# Side-chain requirements for a nanobody against an arrestin-like domain

An exposed protein surface that mixes charged, polar and hydrophobic groups poses a double problem: a binder must cover the nonpolar parts while compensating any polar group that it strips of water. The site studied here, on an arrestin-like N-terminal domain-containing protein from Chloroflexota, was of this kind, with acidic and nonpolar side chains spread over β-strands and adjoining loops. All structures were computed, and every effect on binding is a prediction from them rather than a measurement.

Target sequence: MAGANIEVTLQGGETIGTVKRFAPGDVVRGEVLAVPDGDLKSRRLVARLQWRTEGRGDIDRKVIEEMVLMEGPMQAGMPYQYSFQFTLPNEPWSYAGHYISIVWEVEAAIDIPFGRDPKGSQSFILSPLAEKADIW

Starting nanobody: EVQLVESGGGQVETGGSLRLSCQASGSLDNLRVAAWFRQRPGKEREFVATILIRSNGKTYGSSVKGRFTISRDNAKSTVYLQMNSLKPEDTAVYYCYAVEPFGNSWGQGTQVTVSS

The predicted pose of the binder on its target:
């Protein structure tokens, strides 16, 4: 029924081509913008620090940390903007392999109890090796 | 922080039309969202129309859908609200609102008065 446009913007980091890189232990800061297509009653807007696998086979996903940005009713067309920050763990590092890749992201979602959650995400590179990030 | 200046308000008869303009101090491409809100006499500020800058997606409040159109002109750094089939209930101060990465701004407002 009602959906939302959700965008995640990351602040800081080293820009490598079209993506940002952060080192293990860095604090990733950013903002979530959510604009509902319809009125939403008493919902949670959350941000998740997570990584997932890509490649051949099933997708594995690991949520490292979740942050509730706001809870309450949301009005259609209203832009809801909230900041987040997450401290990055030491592992796993981002990896671009021929058969499997590890992709880090911050995902924002509106938590819908009985439906599909509207979502938006922004990927980034977690790696201690600044010069090597371009090979992704 | 973007500055916003509204213009185009005034008095108009029921059934008339009016176009509001909101000039931004910088490129519209620096914005995430541009929107119009209004505050009717004795009421709280309410959503009128929103345009998402990247997707050009548009959303309208239920009371204005079909009558009002939000648009933009990037060359003039201006967001518009075309208001057609105006009703006395549309009488309000209309505010431009913009969302930037890590910030947001309101205009000063422009009065629209719709007479019977």
């Amino acid at each position: 029924m009602a959906g939302a446009n959700i965008e995640v913007t990351l602040q800081g980091g080293e820009t490598i081509g079209t993506v940002k890189r952060f080192a293990p232990g860095d604090v990733v800061r950013g903002e979530v913008l959510a604009v509902p297509d319809g009125d939403l009653k008493s919902r949670r807007l959350v941000a998740r620090l997570q990584w997932r696998t890509e490649g051949r086979g099933d997708i594995d996903r690991k949520v490292i940390e979740e942050m509730v940005l706001m809870e309450g009713p949301m009005q259609a067309g209203m832009p809801y903007q909230y900041s987040f920050q997450f401290t990055l763990p030491n592992e796993p590092w981002s990896y671009a392999g021929h058969y499997i890749s590890i992709v880090w992201e911050v995902e924002a979602a509106i938590d819908i109890p009985f439906g599909r959650d509207p979502k938006g995400s922004q990927s980034f590179i977690l790696s201690p090796l600044a010069e090597k990030a371009d090979i992704w | 922080e973007v500055q916003l200046v509204e213009s185009g308000g005034g008095q108009v008869e029921t059934g008339g039309s009016l176009r509001l303009s909101c000039q931004a101090s910088g490129s519209l491409d620096n914005l995430r969202v541009a929107a119009w809100f209004r505050q009717r006499p004795g009421k709280e500020r309410e959503f009128v129309a929103t345009i998402l800058i990247r997707s050009n997606g548009k959303t309208y409040g239920s009371s204005v859908k079909g009558r009002f159109t939000i648009s933009r002109d990037n060359a003039k750094s201006t967001v518009y609200l075309q208001m057609n089939s105006l009703k006395p209930e549309d009488t309000a101060v209309y505010y431009c609102y913009a969302v930037e990465p890590f910030g947001n701004s309101w205009g000063q407002g422009t009065q629209v008065t719709v007479s019977s």

Numbering is sequential along each chain, not an antibody scheme, and residues belong to the binder unless assigned to the target. Initially, the binding loops CDR1 and CDR3 lay mainly over the target's strands, while CDR2 and the framework residues Phe37 and Phe47 met the loop around target Gly77. Each candidate was built from and compared with the reference, the best design at that point.

## V33W

In predicted binding, the V33W variant fell far short of the reference. Val33 in CDR1 had rested against target Leu33 and Pro79, whereas the tryptophan variant could not be placed reliably on the target. The indole was probably too large for this hydrophobic space.

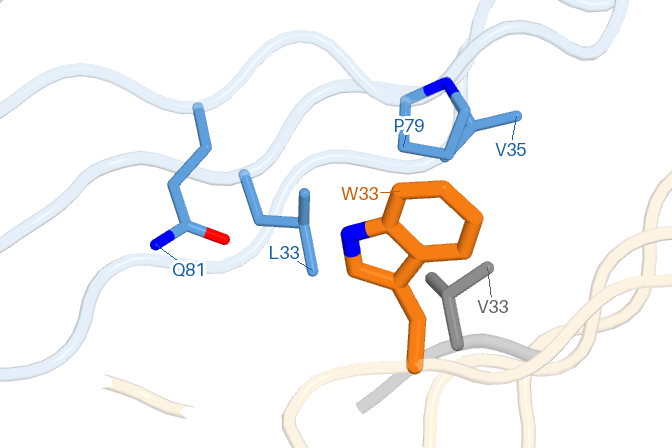
V33W is shown with the old side chain in gray, the new one in orange, and target Leu33, Val35, Pro79 and Gln81 in blue. In every panel, a dashed line is a polar contact in that particular model; the description keeps to bonds found in a majority of the models.

## T50A

According to the prediction, the T50A variant bound worse than the reference. Thr50 in CDR2 had hydrogen-bonded to the backbone of target Gly77, which alanine only grazed. Losing the hydroxyl likely explained the decline, which occurred despite new polar contacts from Arg32 to target Glu31 and Gln81.

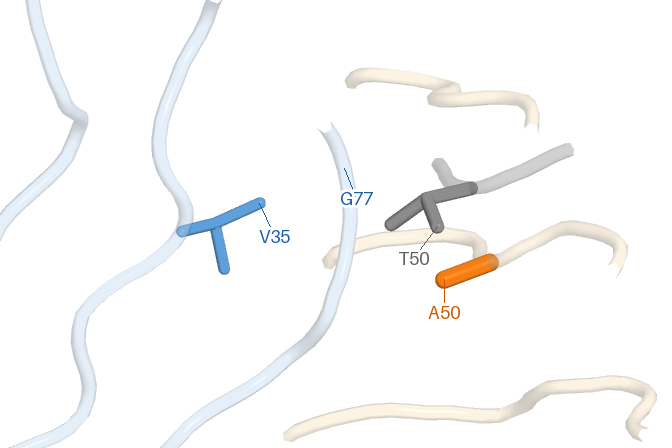
T50A is shown beside target Val35 and Gly77.

## R54Q

R54Q was evaluated for its effect on binding, and the prediction was neutral. Both arginine and glutamine at this CDR2 position made only marginal contact with target Glu7, suggesting that the charge contributed little. Arg54 was retained.

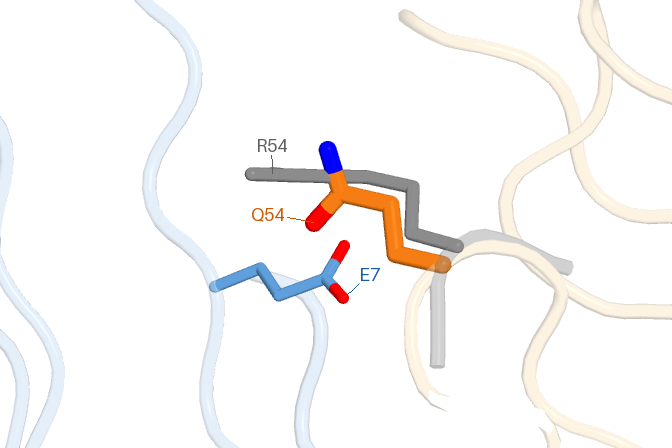
R54Q is shown near target Glu7.

## R32L+T50E

With R32L+T50E, predicted binding suffered severely. Arg32 in CDR1 had formed a salt bridge with target Glu7, hydrogen-bonded to target Thr9 and lain against target Leu33, while Thr50 had bonded to the target loop. The variant yielded no dependable binding geometry. Leucine cannot make arginine's polar contacts, and glutamate may have brought an unpaired charge against the loop, but their separate effects were unresolved.

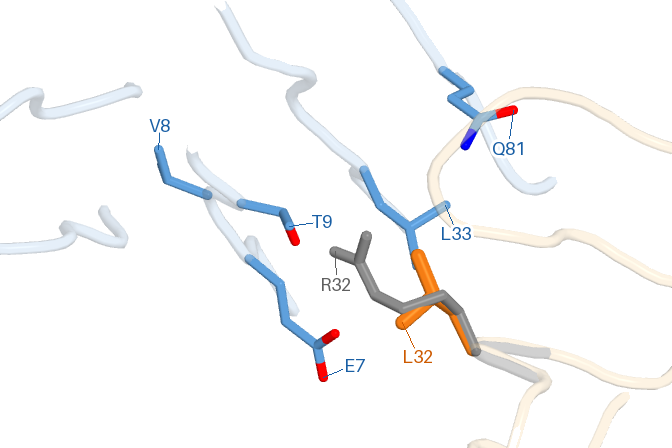
R32L is shown with target Glu7, Thr9 and Leu33, with the variant superimposed on the earlier design's pose.

## G57T

The G57T variant's computed binding paralleled that of the reference. Gly57 in CDR2 had no persistent target contact, and threonine merely brushed target Asn5. Phe102 lost its packing against target Gly30 and its backbone hydrogen bond to target Glu31 without evident net cost. The substitution was not adopted.

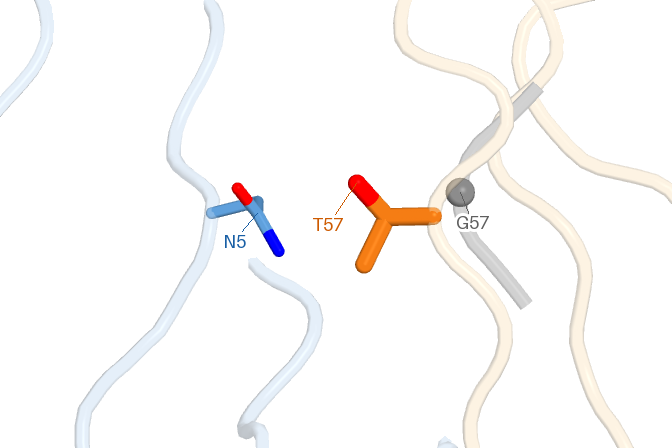
G57T is shown near target Asn5.

## P101F

The P101F variant was predicted to bind worse than the reference. Pro101 in CDR3 had scarcely reached target Glu31 and Gln81, whereas phenylalanine packed against target Thr9 and made a backbone hydrogen bond to target Gln81. CDR2 also gained contacts, but Glu100 and Phe102 lost their backbone hydrogen bonds to the target. Proline may therefore have served to hold its neighbors in position.

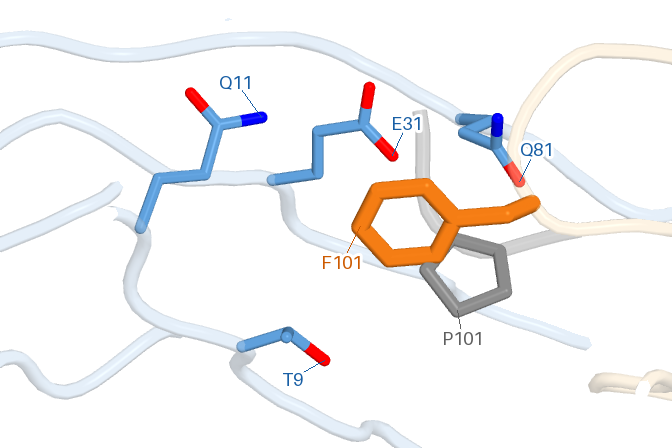
P101F is shown among target Thr9, Gln11, Glu31 and Gln81.

## V33D+Y97H

When V33D+Y97H was evaluated, the predicted effect was strongly unfavorable. Val33 and the CDR3 residue Tyr97 had both contacted target Pro79, and their replacement left no credible model of the complex. Burying aspartate against a nonpolar patch would be costly, although the smaller, more polar histidine may also have contributed.

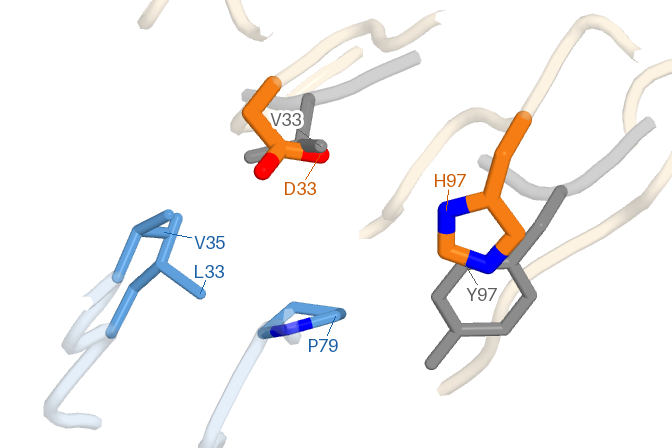
V33D+Y97H is shown with target Leu33, Val35 and Pro79.

## G103R

With G103R, predicted binding improved greatly. Like glycine, arginine at this CDR3 position only skimmed target Glu31 and Gln81, while Phe47 exchanged target Ala76 for target Gln75. These contacts did not explain the size of the gain. Attraction to the acidic surface or a less flexible loop were possible causes. This candidate became the reference.

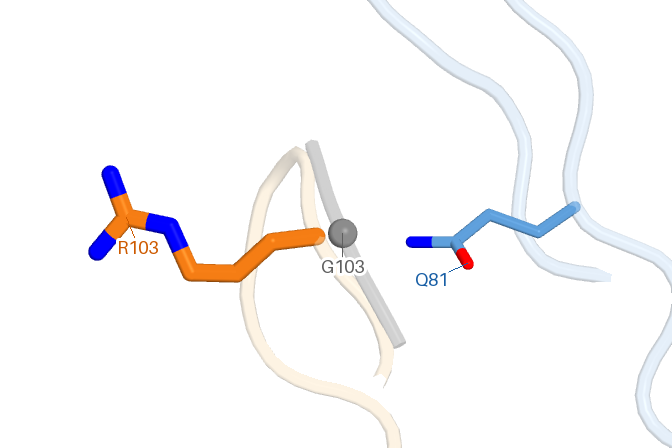
G103R is shown beside target Gln81.

## Y97R+F102Q

In modelled binding, the Y97R+F102Q variant underperformed the reference by a wide margin. Residue 97 moved from target Pro79 to target Met78. Phe102 had covered target Thr9, Gln11, Gly30 and Glu31, but glutamine kept only a faint contact with the last. The binder shifted, and Arg32 lost its salt bridge to target Glu7. Either aromatic ring, or both, may have helped to seat it.

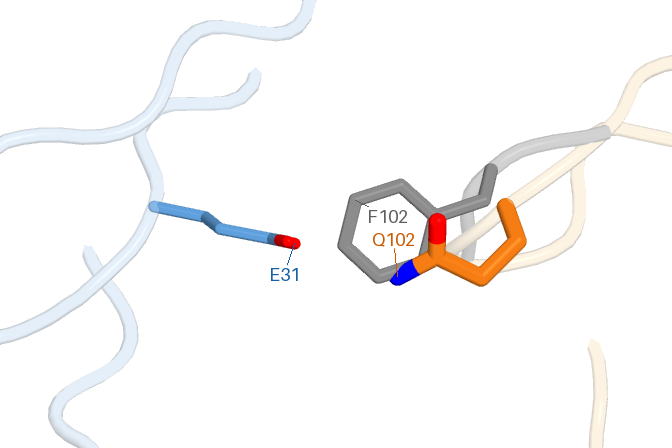
F102Q is shown near target Glu31, with the old binder superimposed on the new pose.

## T59S

According to the prediction, the T59S variant bound far worse than the reference. Thr59 in CDR2 had lain against target Ala76 and Gly77, and serine retained only the latter. Farther away, Val99 lost target Pro79 and Glu100 lost its backbone hydrogen bond to target Gln81. Removing a methyl group thus appeared to loosen the wider interface.

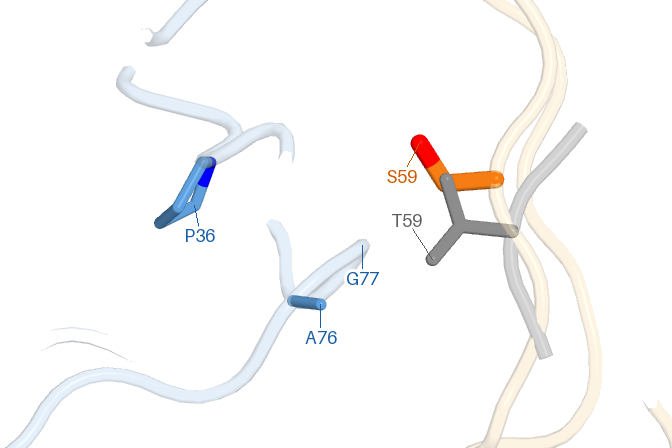
T59S is shown with target Pro36, Ala76 and Gly77.

## V33S

Evaluation of V33S gave a strongly unfavorable prediction. Serine gave up valine's packing against target Pro79 and hardly reached target Leu33, while Asn104 lost a hydrogen bond to target Gln81. Together with the tryptophan and aspartate candidates, this suggested that binder position 33 needed a side chain both compact and nonpolar.

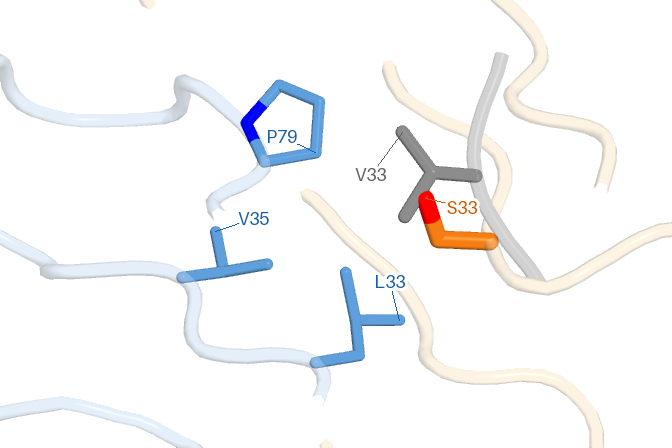
V33S is shown with target Leu33, Val35 and Pro79.

## R32K+G57K

For R32K+G57K, computed binding improved. Lys32 preserved the salt bridge to target Glu7 and the packing against target Leu33, and restored a hydrogen bond to target Thr9 that the reference lacked. Lys57 formed a salt bridge with target Asp37, where glycine had offered no steady contact. Both lysines plausibly suited the acidic surface, but neither was tested alone. The pair was carried forward with G103R.

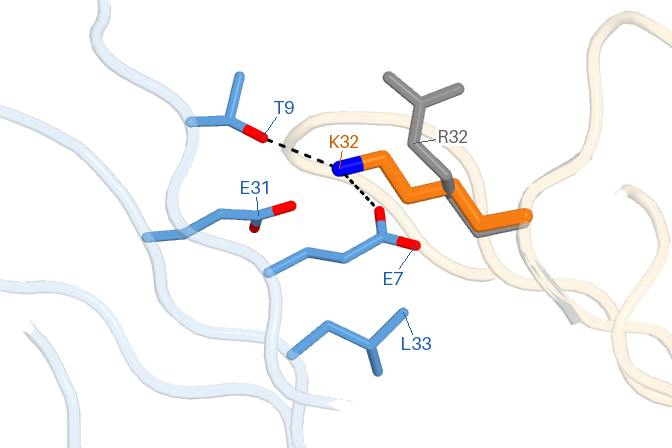
R32K is shown with target Glu7, Thr9, Glu31 and Leu33.

## T59W

The T59W variant outperformed the reference in predicted binding. Threonine had contacted target Ala76 and Gly77, whereas tryptophan spanned target Asn5, Val35, Asp37 and Gly77. Lys32 gained a salt bridge to target Glu31, Lys57 a hydrogen bond to target Asn5, and Arg103 a backbone hydrogen bond to target Gln81. Consistent with the serine result, this position seemed to reward broader packing. Trp59 joined the reference.

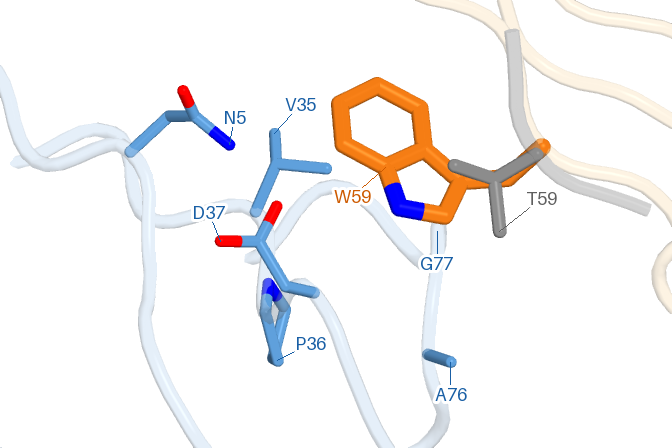
T59W is shown among target Asn5, Val35, Asp37, Ala76 and Gly77.

## T50H

The T50H variant was predicted to bind far worse than the reference. Histidine kept the hydrogen bond to the backbone of target Gly77 and added packing there. However, Lys32 lost its salt bridge to target Glu31, Val33 parted from target Pro79, and Phe47 from target Gln75. The hydrogen bond alone was apparently insufficient, perhaps because the larger ring displaced surrounding contacts.

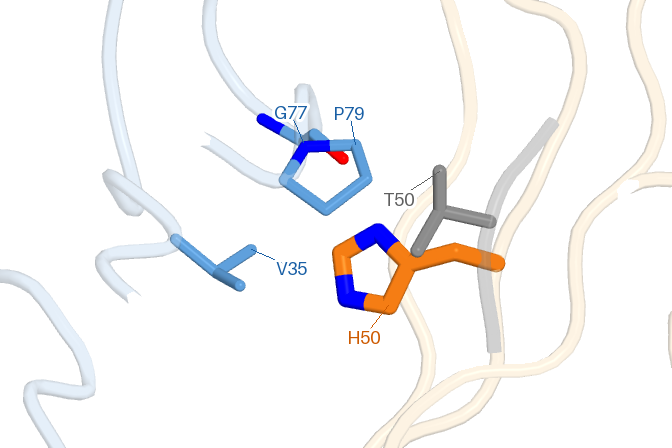
T50H is shown with target Val35, Gly77 and Pro79.

## F102Y+R103W

F102Y+R103W was assessed, and its computed effect on binding was unfavorable. Tyr102 stayed against target Thr9 and Gln11 and hydrogen-bonded to the backbone of target Leu10, but left target Gly30 and Glu31. Trp103 lacked the backbone hydrogen bond to target Gln81, and Lys32 and Lys57 also lost polar contacts. The decline could not be assigned to either substitution alone.

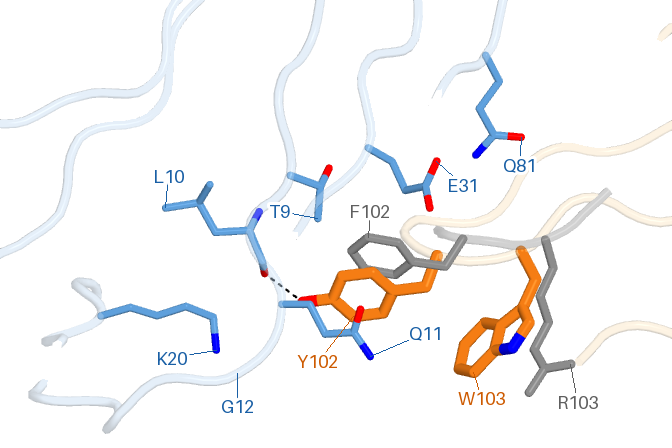
F102Y+R103W is shown with target Thr9, Leu10, Gln11, Glu31 and Gln81.

## R54P

With R54P, predicted binding was essentially unaffected. Neither arginine nor proline maintained contact with the target, in keeping with the tolerance seen for glutamine. The reference was unchanged.

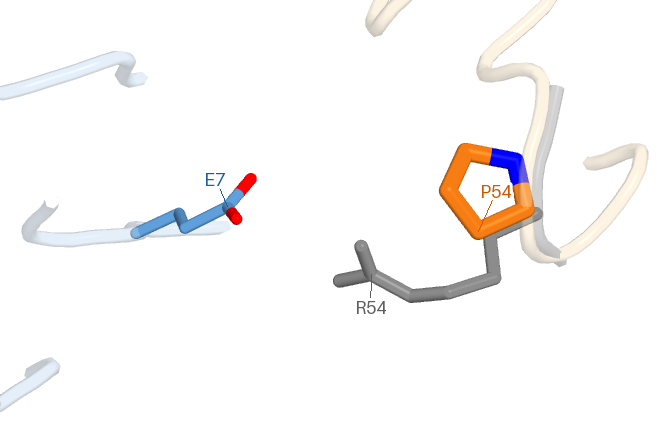
R54P is shown with target Glu7.

## F102N

In predicted binding, the F102N variant underperformed the reference. Like tyrosine, asparagine contacted target Thr9 and Gln11 and bonded to the backbone of target Leu10, while giving up phenylalanine's contacts with target Gly30 and Glu31. Lys32 again lost its salt bridge to target Glu31. A polar group here may have drawn CDR3 into a less favorable position.

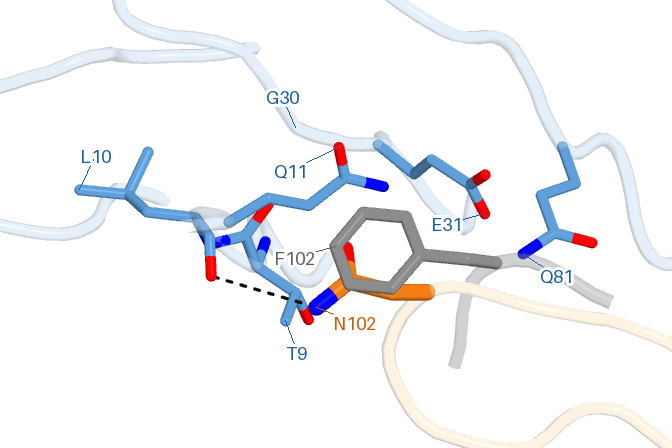
F102N is shown with target Thr9, Leu10, Gln11, Gly30 and Glu31.

## R32K+G57K+T59W+G103R

The best design overall carried these four substitutions. It was predicted to bind far better than the starting nanobody, and its interface was modelled with confidence.

Final sequence: EVQLVESGGGQVETGGSLRLSCQASGSLDNLKVAAWFRQRPGKEREFVATILIRSNKKWYGSSVKGRFTISRDNAKSTVYLQMNSLKPEDTAVYYCYAVEPFRNSWGQGTQVTVSS

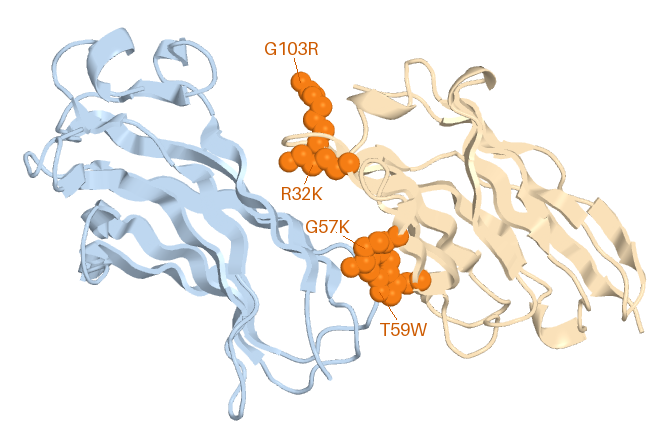
The final complex is shown with the target in pale blue, the binder in pale orange, and the side chains changed from the start as orange spheres.

## What the predictions favored

Around target Leu33, Val35, Met78 and Pro79, the predictions favored closely fitted hydrophobic packing. Compact, nonpolar Val33 was preferred to every replacement tried. Phe37, Leu52, Tyr97 and Val99 also covered this patch, with Phe47 on the adjoining loop, although none of these was varied alone. Beside target Gly77, the preference was for a small hydrogen-bond donor at binder position 50 and a broad aromatic side chain at 59.

Over the polar, acidic surface, the favored designs combined Lys32, which bridged target Glu7 and Glu31, with Lys57 near target Asn5 and Asp37. In CDR3 they kept Pro101, laid Phe102 across the target strands and placed arginine at 103, whose large predicted benefit remained unexplained. Position 54 tolerated both replacements tried.

The predictions argued against bulky or polar residues at binder position 33, removing the hydroxyl or adding bulk at 50, shrinking 59, exchanging Pro101 for a large aromatic residue, and introducing polar groups at 102. A new local contact was generally a poor trade when several established ones were lost around it.